# Mutating an antibody Fv against a HicA family toxin

The target is a type II toxin-antitoxin system HicA family toxin from Methanococcus maripaludis: MGNSYKIRKVKSSMKKKGFEEENGGNHLKYYFQDENGNRTSVFTVMSHSWLELKDPYISKISKELNFDDKNQFEKYIECTFSKIDYINVLKKKGILTKE

The starting binder is an antibody Fv: VH: EVQLVESGGGLVQPGGSLRLSCAASGYTFILDDIHWVRQAPGKGLEWIGGIDPLDGRTIFSPKFKGRFTISADTSKNTAYLQMNSLRAEDTAVYYCARKRRGRGFDYWGQGTLVTVSS VL: DIQMTQSPSSLSASVGDRVTITCRASSSSRSIYVHWYQQKPGKAPKLLIYSNNNLQSGVPSRFSGSRSGTDFTLTISSLQPEDFATYYCQQNNLSTDTLTFGQGTKVEIK

Backbone model:
């Protein structure tokens, strides 16, 4: 029941589950890598200065990453929605190629 | 039902100023960015800049930085393009368009004509 | 600064033809993505393909996009009467958040 997350947890969860972090000047950039390690066009940004992630930023990032709703993204942060589950969502939406 | 409606275009003298409005509806305004793109008569598309309405952050093409500013009023679901020191070459149709990171401009207004002429 | 060189500037084709339009980026950065738009006279542009190869909702499957190195390609597999329009590529550099349109390609009926 959290509407706020420590930014360290969010960053760690994303990196563990397939996102590559890249320092983009004023922001950290996060790009999803597919099953073969290839960079995809699925990406978001986070501020260097954030200590916590809150709404409305949770909702904005969830939408940018193609989750069905923010609750699905929150499960991804909490590790009850796996990298494989996420890949399947992206494939169902046609963002990644089914093979 | 996403709609973007530009207004505020018209005839203006060289050196003058004009503010364009982009009224957004049919989606949650703060969750997507608004950008401005122009097209001179018979010419191609030219990106001006954009704004993230959530935090007010703007980004500009280097060509327009300093003469044009972009702002948003979240209480009115409206973005603005302020154009100063206008020149004849600024004559164009001005579009606003919605953008999500990693995506293109998925919704556009119909455009508003700005004519800079003495 | 990423420059996009779109080619050809115009082409004539018949209904049923396969049409290919190319944009070449001045850099091969992994952070560069290309979107493709269709524009008809007097109308706002319409998004066809986003992020190199993703088909926008409601766009016919005869449209496709691809990337090979610095070359980004829009393909229309079988040209239809409603496809005569001007097409633009647009690069999106995700590292700098900057955008650049190609010069456009006018597709005309032969």
């Amino acid at each position: 029941m959290g509407n706020s997350y420590k930014i360290r947890k969010v960053k760690s969860s994303m990196k563990k589950k397939g996102f590559e972090e890249e320092n983009g000047g004023n922001h950290l950039k996060y790009y999803f890598q597919d099953e073969n390690g290839n960079r995809t066009s699925v990406f978001t940004v986070m501020s260097h200065s954030w200590l916590e992630l809150k709404d409305p930023y949770i909702s904005k990032i969830s939408k940018e990453l193609n989750f069905d709703d923010k609750n699905q993204f929150e499960k991804y942060i909490e590790c009850t929605f796996s990298k494989i589950d996420y890949i399947n969502v992206l494939k169902k939406k046609g963002i990644l190629t089914k093979e | 039902e996403v709609q973007l409606v530009e207004s505020g275009g018209g005839l203006v003298q060289p050196g003058g100023s004009l503010r364009l409005s982009c009224a957004a509806s049919g989606y949650t305004f703060i969750l997507d960015d608004i950008h401005w793109v122009r097209q001179a008569p018979g010419k191609g598309l030219e990106w001006i800049g954009g704004i993230d309405p959530l935090d007010g952050r703007t980004i500009f093409s280097p060509k327009f930085k300093g003469r044009f500013t972009i702002s948003a009023d979240t209480s009115k679901n409206t973005a603005y393009l302020q154009m100063n020191s206008l020149r004849a070459e600024d004559t164009a149709v001005y579009y606003c368009a919605r953008k999500r990171r990693g995506r293109g401009f998925d919704y556009w207004g119909q455009g508003t004509l700005v004519t800079v002429s003495s | 600064d990423i420059q996009m060189t779109q080619s050809p500037s115009s082409l004539s084709a018949s209904v049923g033809d396969r049409v290919t339009i190319t944009c070449r980026a001045s850099s091969s950065s992994r952070s560069i993505y290309v979107h493709w738009y269709q524009q008809k006279p007097g109308k706002a542009p319409k998004l066809l393909i986003y992020s190199n190869n993703n088909l926008q909702s409601g766009v016919p499957s005869r449209f496709s996009g691809s990337r090979s190195g610095t070359d980004f390609t829009l393909t229309i597999s079988s040209l239809q009467p409603e496809d005569f329009a001007t097409y633009y590529c647009q690069q999106n550099n995700l590292s700098t958040d900057t955008l650049t349109f190609g010069q456009g390609t006018k597709v005309e009926i032969k």

Binder residues carry H: or L: for the heavy or light chain, target residues have no prefix, and numbering runs sequentially along each chain. Every structure and binding outcome here is a computed prediction, with nothing measured.

The site has two parts. The heavy chain meets a helical stretch bearing P56, Y57, S59, K60, K63 and E64, and sets aspartates against its lysines. The light chain covers strand residues E20, E22, K29 and Y31 and the loop from R39 to S41. Both chains reach F43.

## Round 1: L:R30W

With L:R30W, the binder's predicted hold on the target loosens sharply. In the starting design, this CDR-L1 arginine forms a salt bridge with E20 and lies against R39 despite their shared charge. The tryptophan variant cannot be placed reliably, so its contacts are unknown. Losing the bridge and adding a rigid ring are both plausible costs.

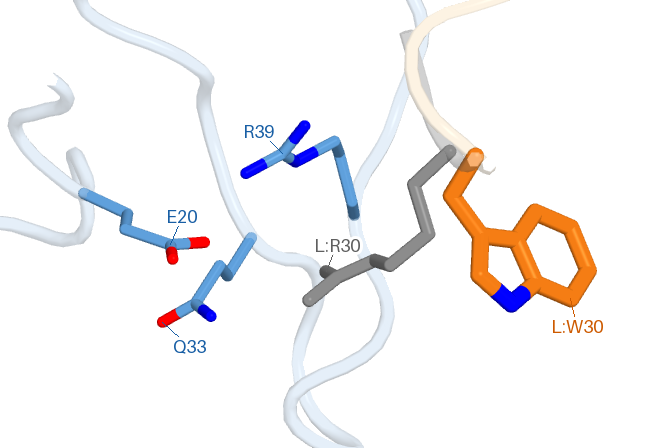
L:R30W is overlaid on the earlier pose near E20, Q33 and R39, with the old side chain gray, the new one orange and target residues blue. Only one of the repeated predictions is pictured each time, with dashes for its possible hydrogen bonds; only those that persist from model to model count as bonds in the text.

## Round 2: L:S95A

L:S95A, applied to the starting design, yields a binder predicted to be about equivalent. The CDR-L3 serine hydrogen-bonds to E22, whereas the alanine bonds through its backbone to K29 and Y31. The hydroxyl looks dispensable, but removing it brings no clear gain, and serine stays.

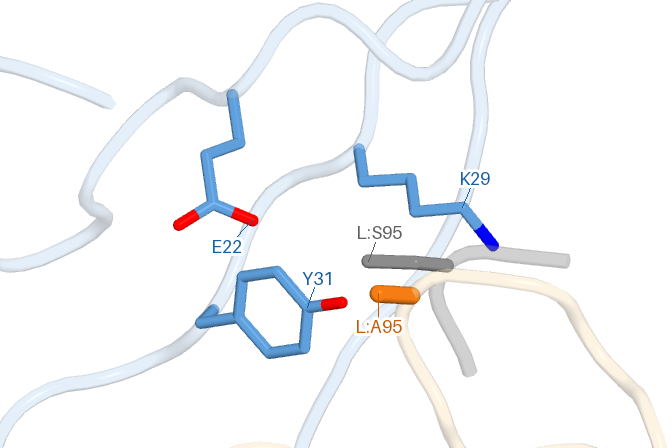
L:S95A is shown with E22, K29 and Y31.

## Round 3: H:L31Y

H:L31Y: a better predicted binder. In CDR-H1, leucine and tyrosine both rest against S59, K60 and K63. The ring may offer the long lysine side chains a broader surface, and aromatic faces generally suit cations. Elsewhere, H:D33 loses its salt bridge to K60 and the charge of H:R100 no longer crowds K63, so the effect may not be wholly local. This becomes the best design so far.

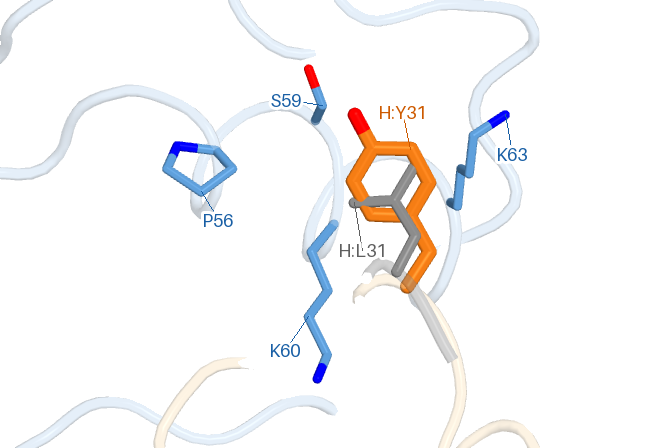
H:L31Y is shown with P56, S59, K60 and K63.

## Round 4: H:R101S

With H:R101S, the modelled hold becomes far looser than that of the best design so far. This CDR-H3 arginine lies across F43, V45 and E64 and pairs its charge with E64. The serine variant has no dependable pose, but such a short, neutral side chain presumably supplies neither the packing nor the ion pair.

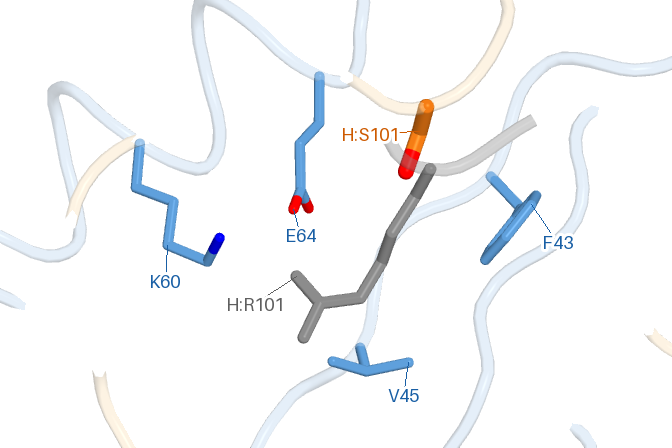
H:R101S is shown with F43, V45, K60 and E64.

## Round 5: H:R101F

H:R101F, applied to the same design, yields a much looser predicted binder. Phenylalanine might seem a fair partner for F43 and V45, yet no convincing complex emerges. Taken with the serine result, this suggests that hydrophobic bulk cannot replace arginine's flexible reach and its bridge to E64. Arginine stays.

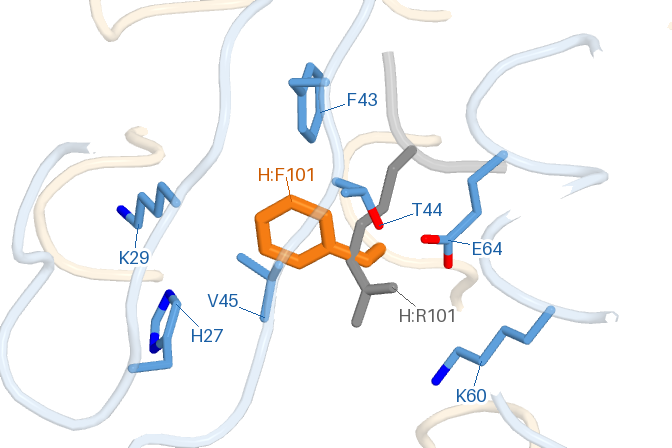
H:R101F is shown with neighbours including F43, V45, K60 and E64.

## Round 6: L:S31E

L:S31E: a worse binder in the prediction. The CDR-L1 serine hydrogen-bonds to R39. Glutamate lies against R39 and forms a salt bridge with it, and the H:D33 bridge to K60 returns, but the new carboxylate also comes close to E22. That repulsion, perhaps with the cost of desolvating a charge, seems to outweigh the new pairs.

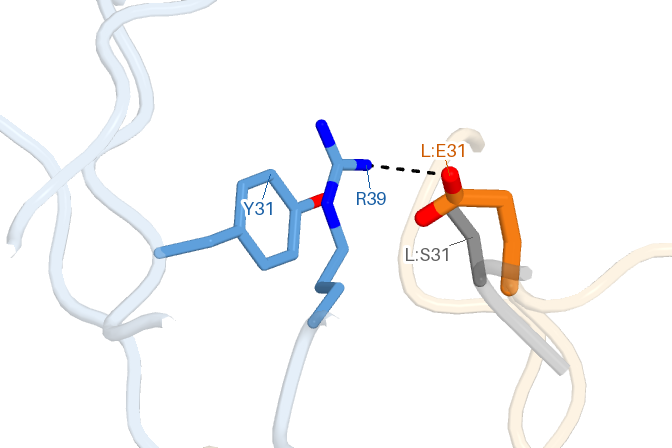
L:S31E is shown with the target's Y31 and R39.

## Round 7: H:G102S

With H:G102S, the computed hold loosens greatly. This CDR-H3 glycine only grazes S41 and F43, and the serine variant's placement is uncertain, so contacts do not explain the loss. There may be no room for a side chain, or the loop may need backbone angles that favor glycine.

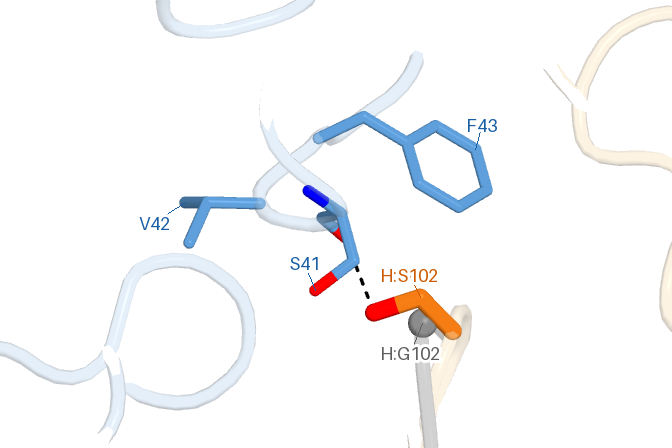
H:G102S is shown with S41, V42 and F43.

## Round 8: L:R30D

L:R30D, applied to the best design so far, yields a looser predicted binder. Aspartate gives up the CDR-L1 bridge to E20 and keeps only a glancing contact with R39. Since both a large aromatic and a small acid fall short here, the likely requirement is a long, positive side chain that reaches E20.

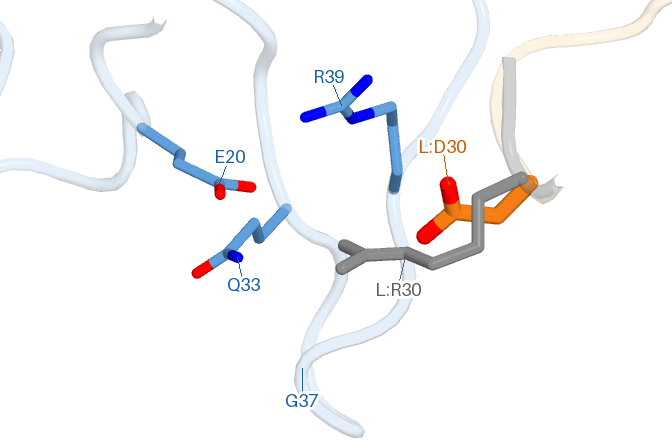
L:R30D is shown with E20, Q33, G37 and R39.

## Round 9: H:D52F

H:D52F: a far worse predicted binder. The CDR-H2 aspartate forms a salt bridge with K60, and the phenylalanine variant settles into no trustworthy pose. With H:D33 already disengaged from that lysine, the mutation may leave K60 in the interface without a countercharge. The ring's bulk could also contribute.

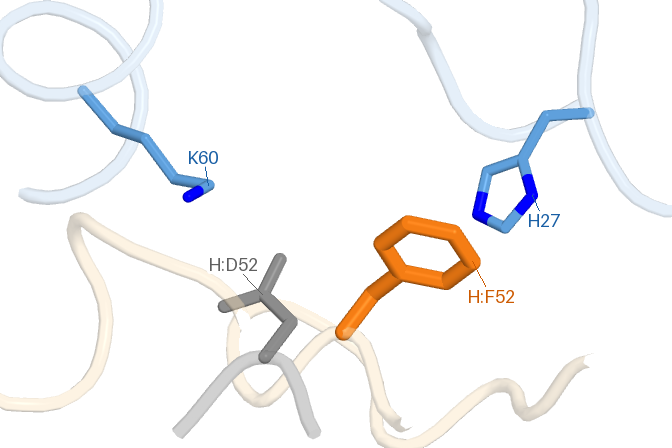
H:D52F is shown with H27 and K60.

## Round 10: H:D55T

With H:D55T, the predicted hold loosens. Either residue at this CDR-H2 position merely brushes Y57, and the variant even regains the H:D33 bridge to K60, so the contacts leave the result unexplained. Aspartate may help shape the loop or add useful negative charge near the target's lysines.

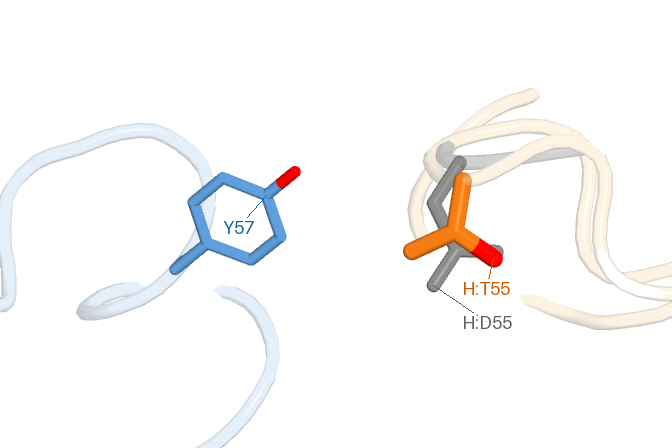
H:D55T is shown with Y57.

## Round 11: H:Y31D

H:Y31D, applied to the best design so far, yields a far looser binder in the model. An acid near K60 and K63 looks attractive on paper, but it removes the CDR-H1 ring that covers them and S59, and the variant cannot be positioned with confidence. The inference is that this spot needs packing surface more than an opposite charge.

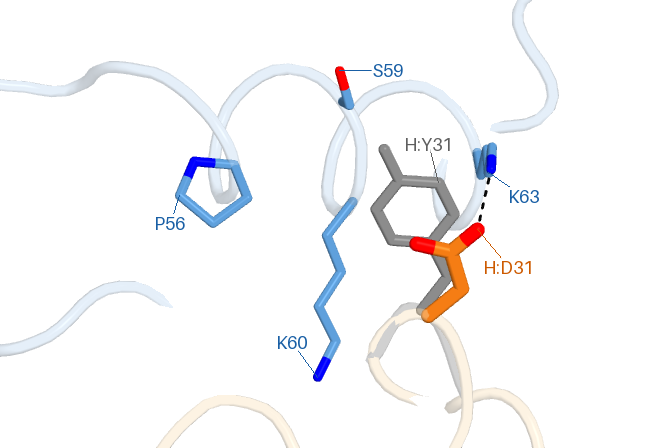
H:Y31D is shown with P56, S59, K60 and K63.

## Round 12: L:N54I

L:N54I: a better binder by prediction. The CDR-L2 asparagine only skims G94 and I95, whereas isoleucine settles against I95. Matching one aliphatic side chain with another probably turns a marginal contact into a useful hydrophobic one. The mutation joins H:L31Y in the best design so far.

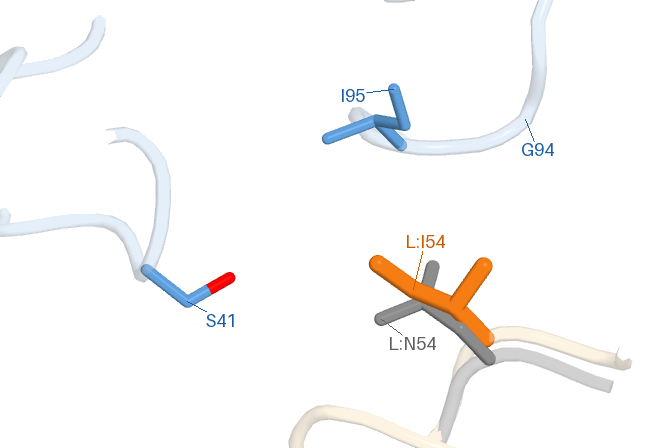
L:N54I is shown with S41, G94 and I95.

## Round 13: L:Y33F

With L:Y33F, the modelled hold tightens. Going into this round, the CDR-L1 tyrosine hydrogen-bonds to the backbone of R39, T40 and S41 and rests on T40 and S41. Phenylalanine keeps the packing and loses the bonds, so the contacts alone do not account for the gain. Possibly those bonds never repay the cost of stripping water from the hydroxyl. This mutation is also carried forward.

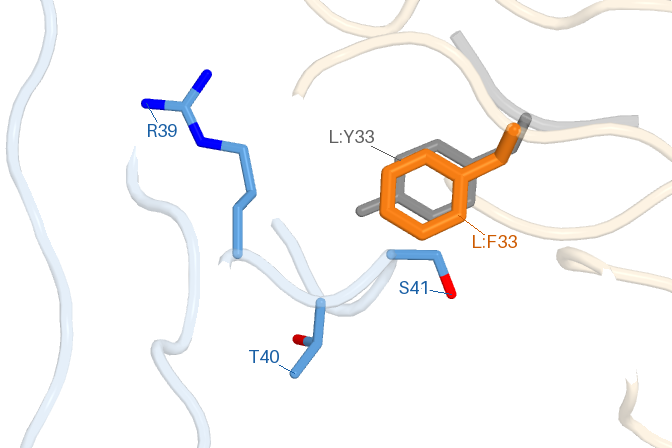
L:Y33F is shown with R39, T40 and S41.

## Round 14: H:Y31R

H:Y31R, applied to this updated design, yields a much looser predicted binder. Arginine still touches K63 but brings a like charge to it, and tyrosine's packing with S59 and K60 is gone. The charge of H:R100 also approaches K63 again. Renewed contacts with K60, a salt bridge from H:D33 and packing from H:L54, apparently cannot compensate, and tyrosine stays.

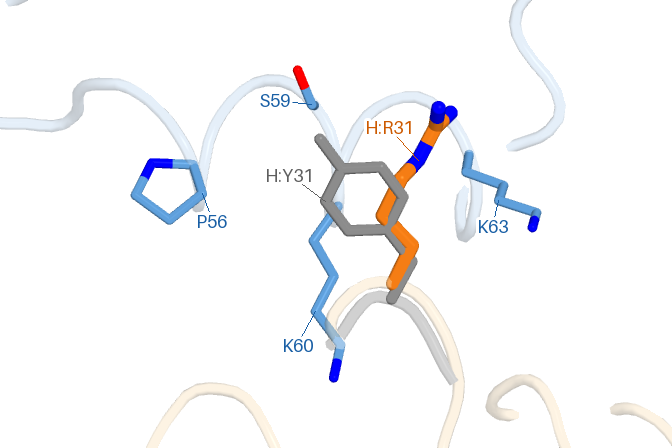
H:Y31R is shown with P56, S59, K60 and K63.

## Round 15: L:Y50H

L:Y50H: essentially no change in predicted binding. This framework tyrosine has only a marginal contact with I95, and histidine makes no persistent contact with the target. The position seems to contribute little with either ring, and the mutation is not kept.

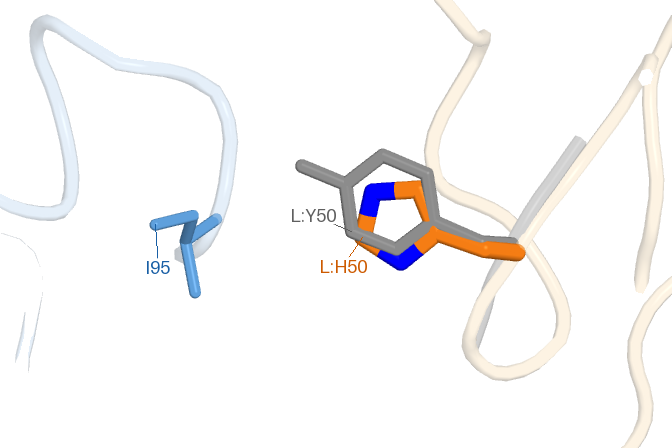
L:Y50H is shown with I95.

## Round 16: L:L94W

With L:L94W, the computed hold loosens. Both CDR-L3 residues make backbone hydrogen bonds to the target's K29 and Y31 and nestle against its Y31, S41 and F43. The variant also brings H:R57 against H27, so no lost contact explains the decline. The larger indole may fit with some strain where leucine sits comfortably.

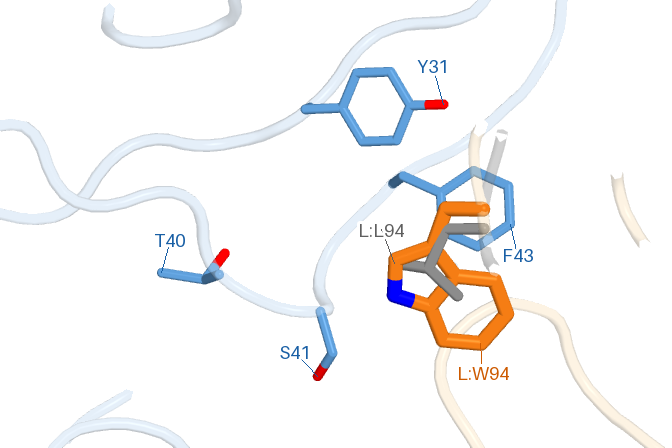
L:L94W is shown with the target's Y31, T40, S41 and F43.

## The final design

The best design overall is H:L31Y/L:N54I/L:Y33F. It is predicted to bind far better than the start, and its interface is modelled with confidence.

Its sequence is: VH: EVQLVESGGGLVQPGGSLRLSCAASGYTFIYDDIHWVRQAPGKGLEWIGGIDPLDGRTIFSPKFKGRFTISADTSKNTAYLQMNSLRAEDTAVYYCARKRRGRGFDYWGQGTLVTVSS VL: DIQMTQSPSSLSASVGDRVTITCRASSSSRSIFVHWYQQKPGKAPKLLIYSNNILQSGVPSRFSGSRSGTDFTLTISSLQPEDFATYYCQQNNLSTDTLTFGQGTKVEIK

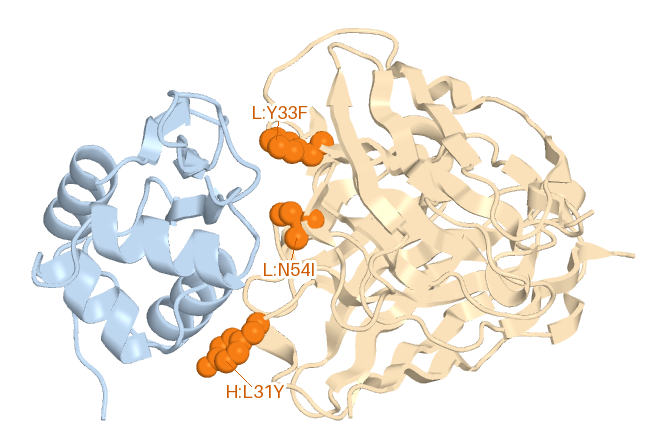
The final complex is shown with the target pale blue, the binder pale orange and the side chains that differ from the start as orange spheres.

## What this target wants

Along the helical stretch, the predictions favor an aromatic ring at H:31 over S59, K60 and K63, an aspartate at H:52 paired with K60, and an arginine at H:101 spanning F43, V45 and E64. They also favor keeping H:G102 and H:D55, although both hardly touch the target.

On the light-chain side, they favor arginine at L:30 for E20, a small neutral hydrogen-bonding residue at L:31 for R39, and leucine over tryptophan at L:94. Nonpolar packing suits the target's loops, with phenylalanine at L:33 against T40 and S41 and isoleucine at L:54 against I95. L:95 tolerates alanine and L:50 tolerates histidine.

The predictions argue against removing the charges at L:30, H:52 or H:101, putting either charge at H:31, or placing an acid at L:31 near E22. Extra salt bridges are a poor guide, since several variants gain them and are still predicted to bind worse. The modelled gains come from uncharged side chains that pack against the target while those charged anchors stay in place.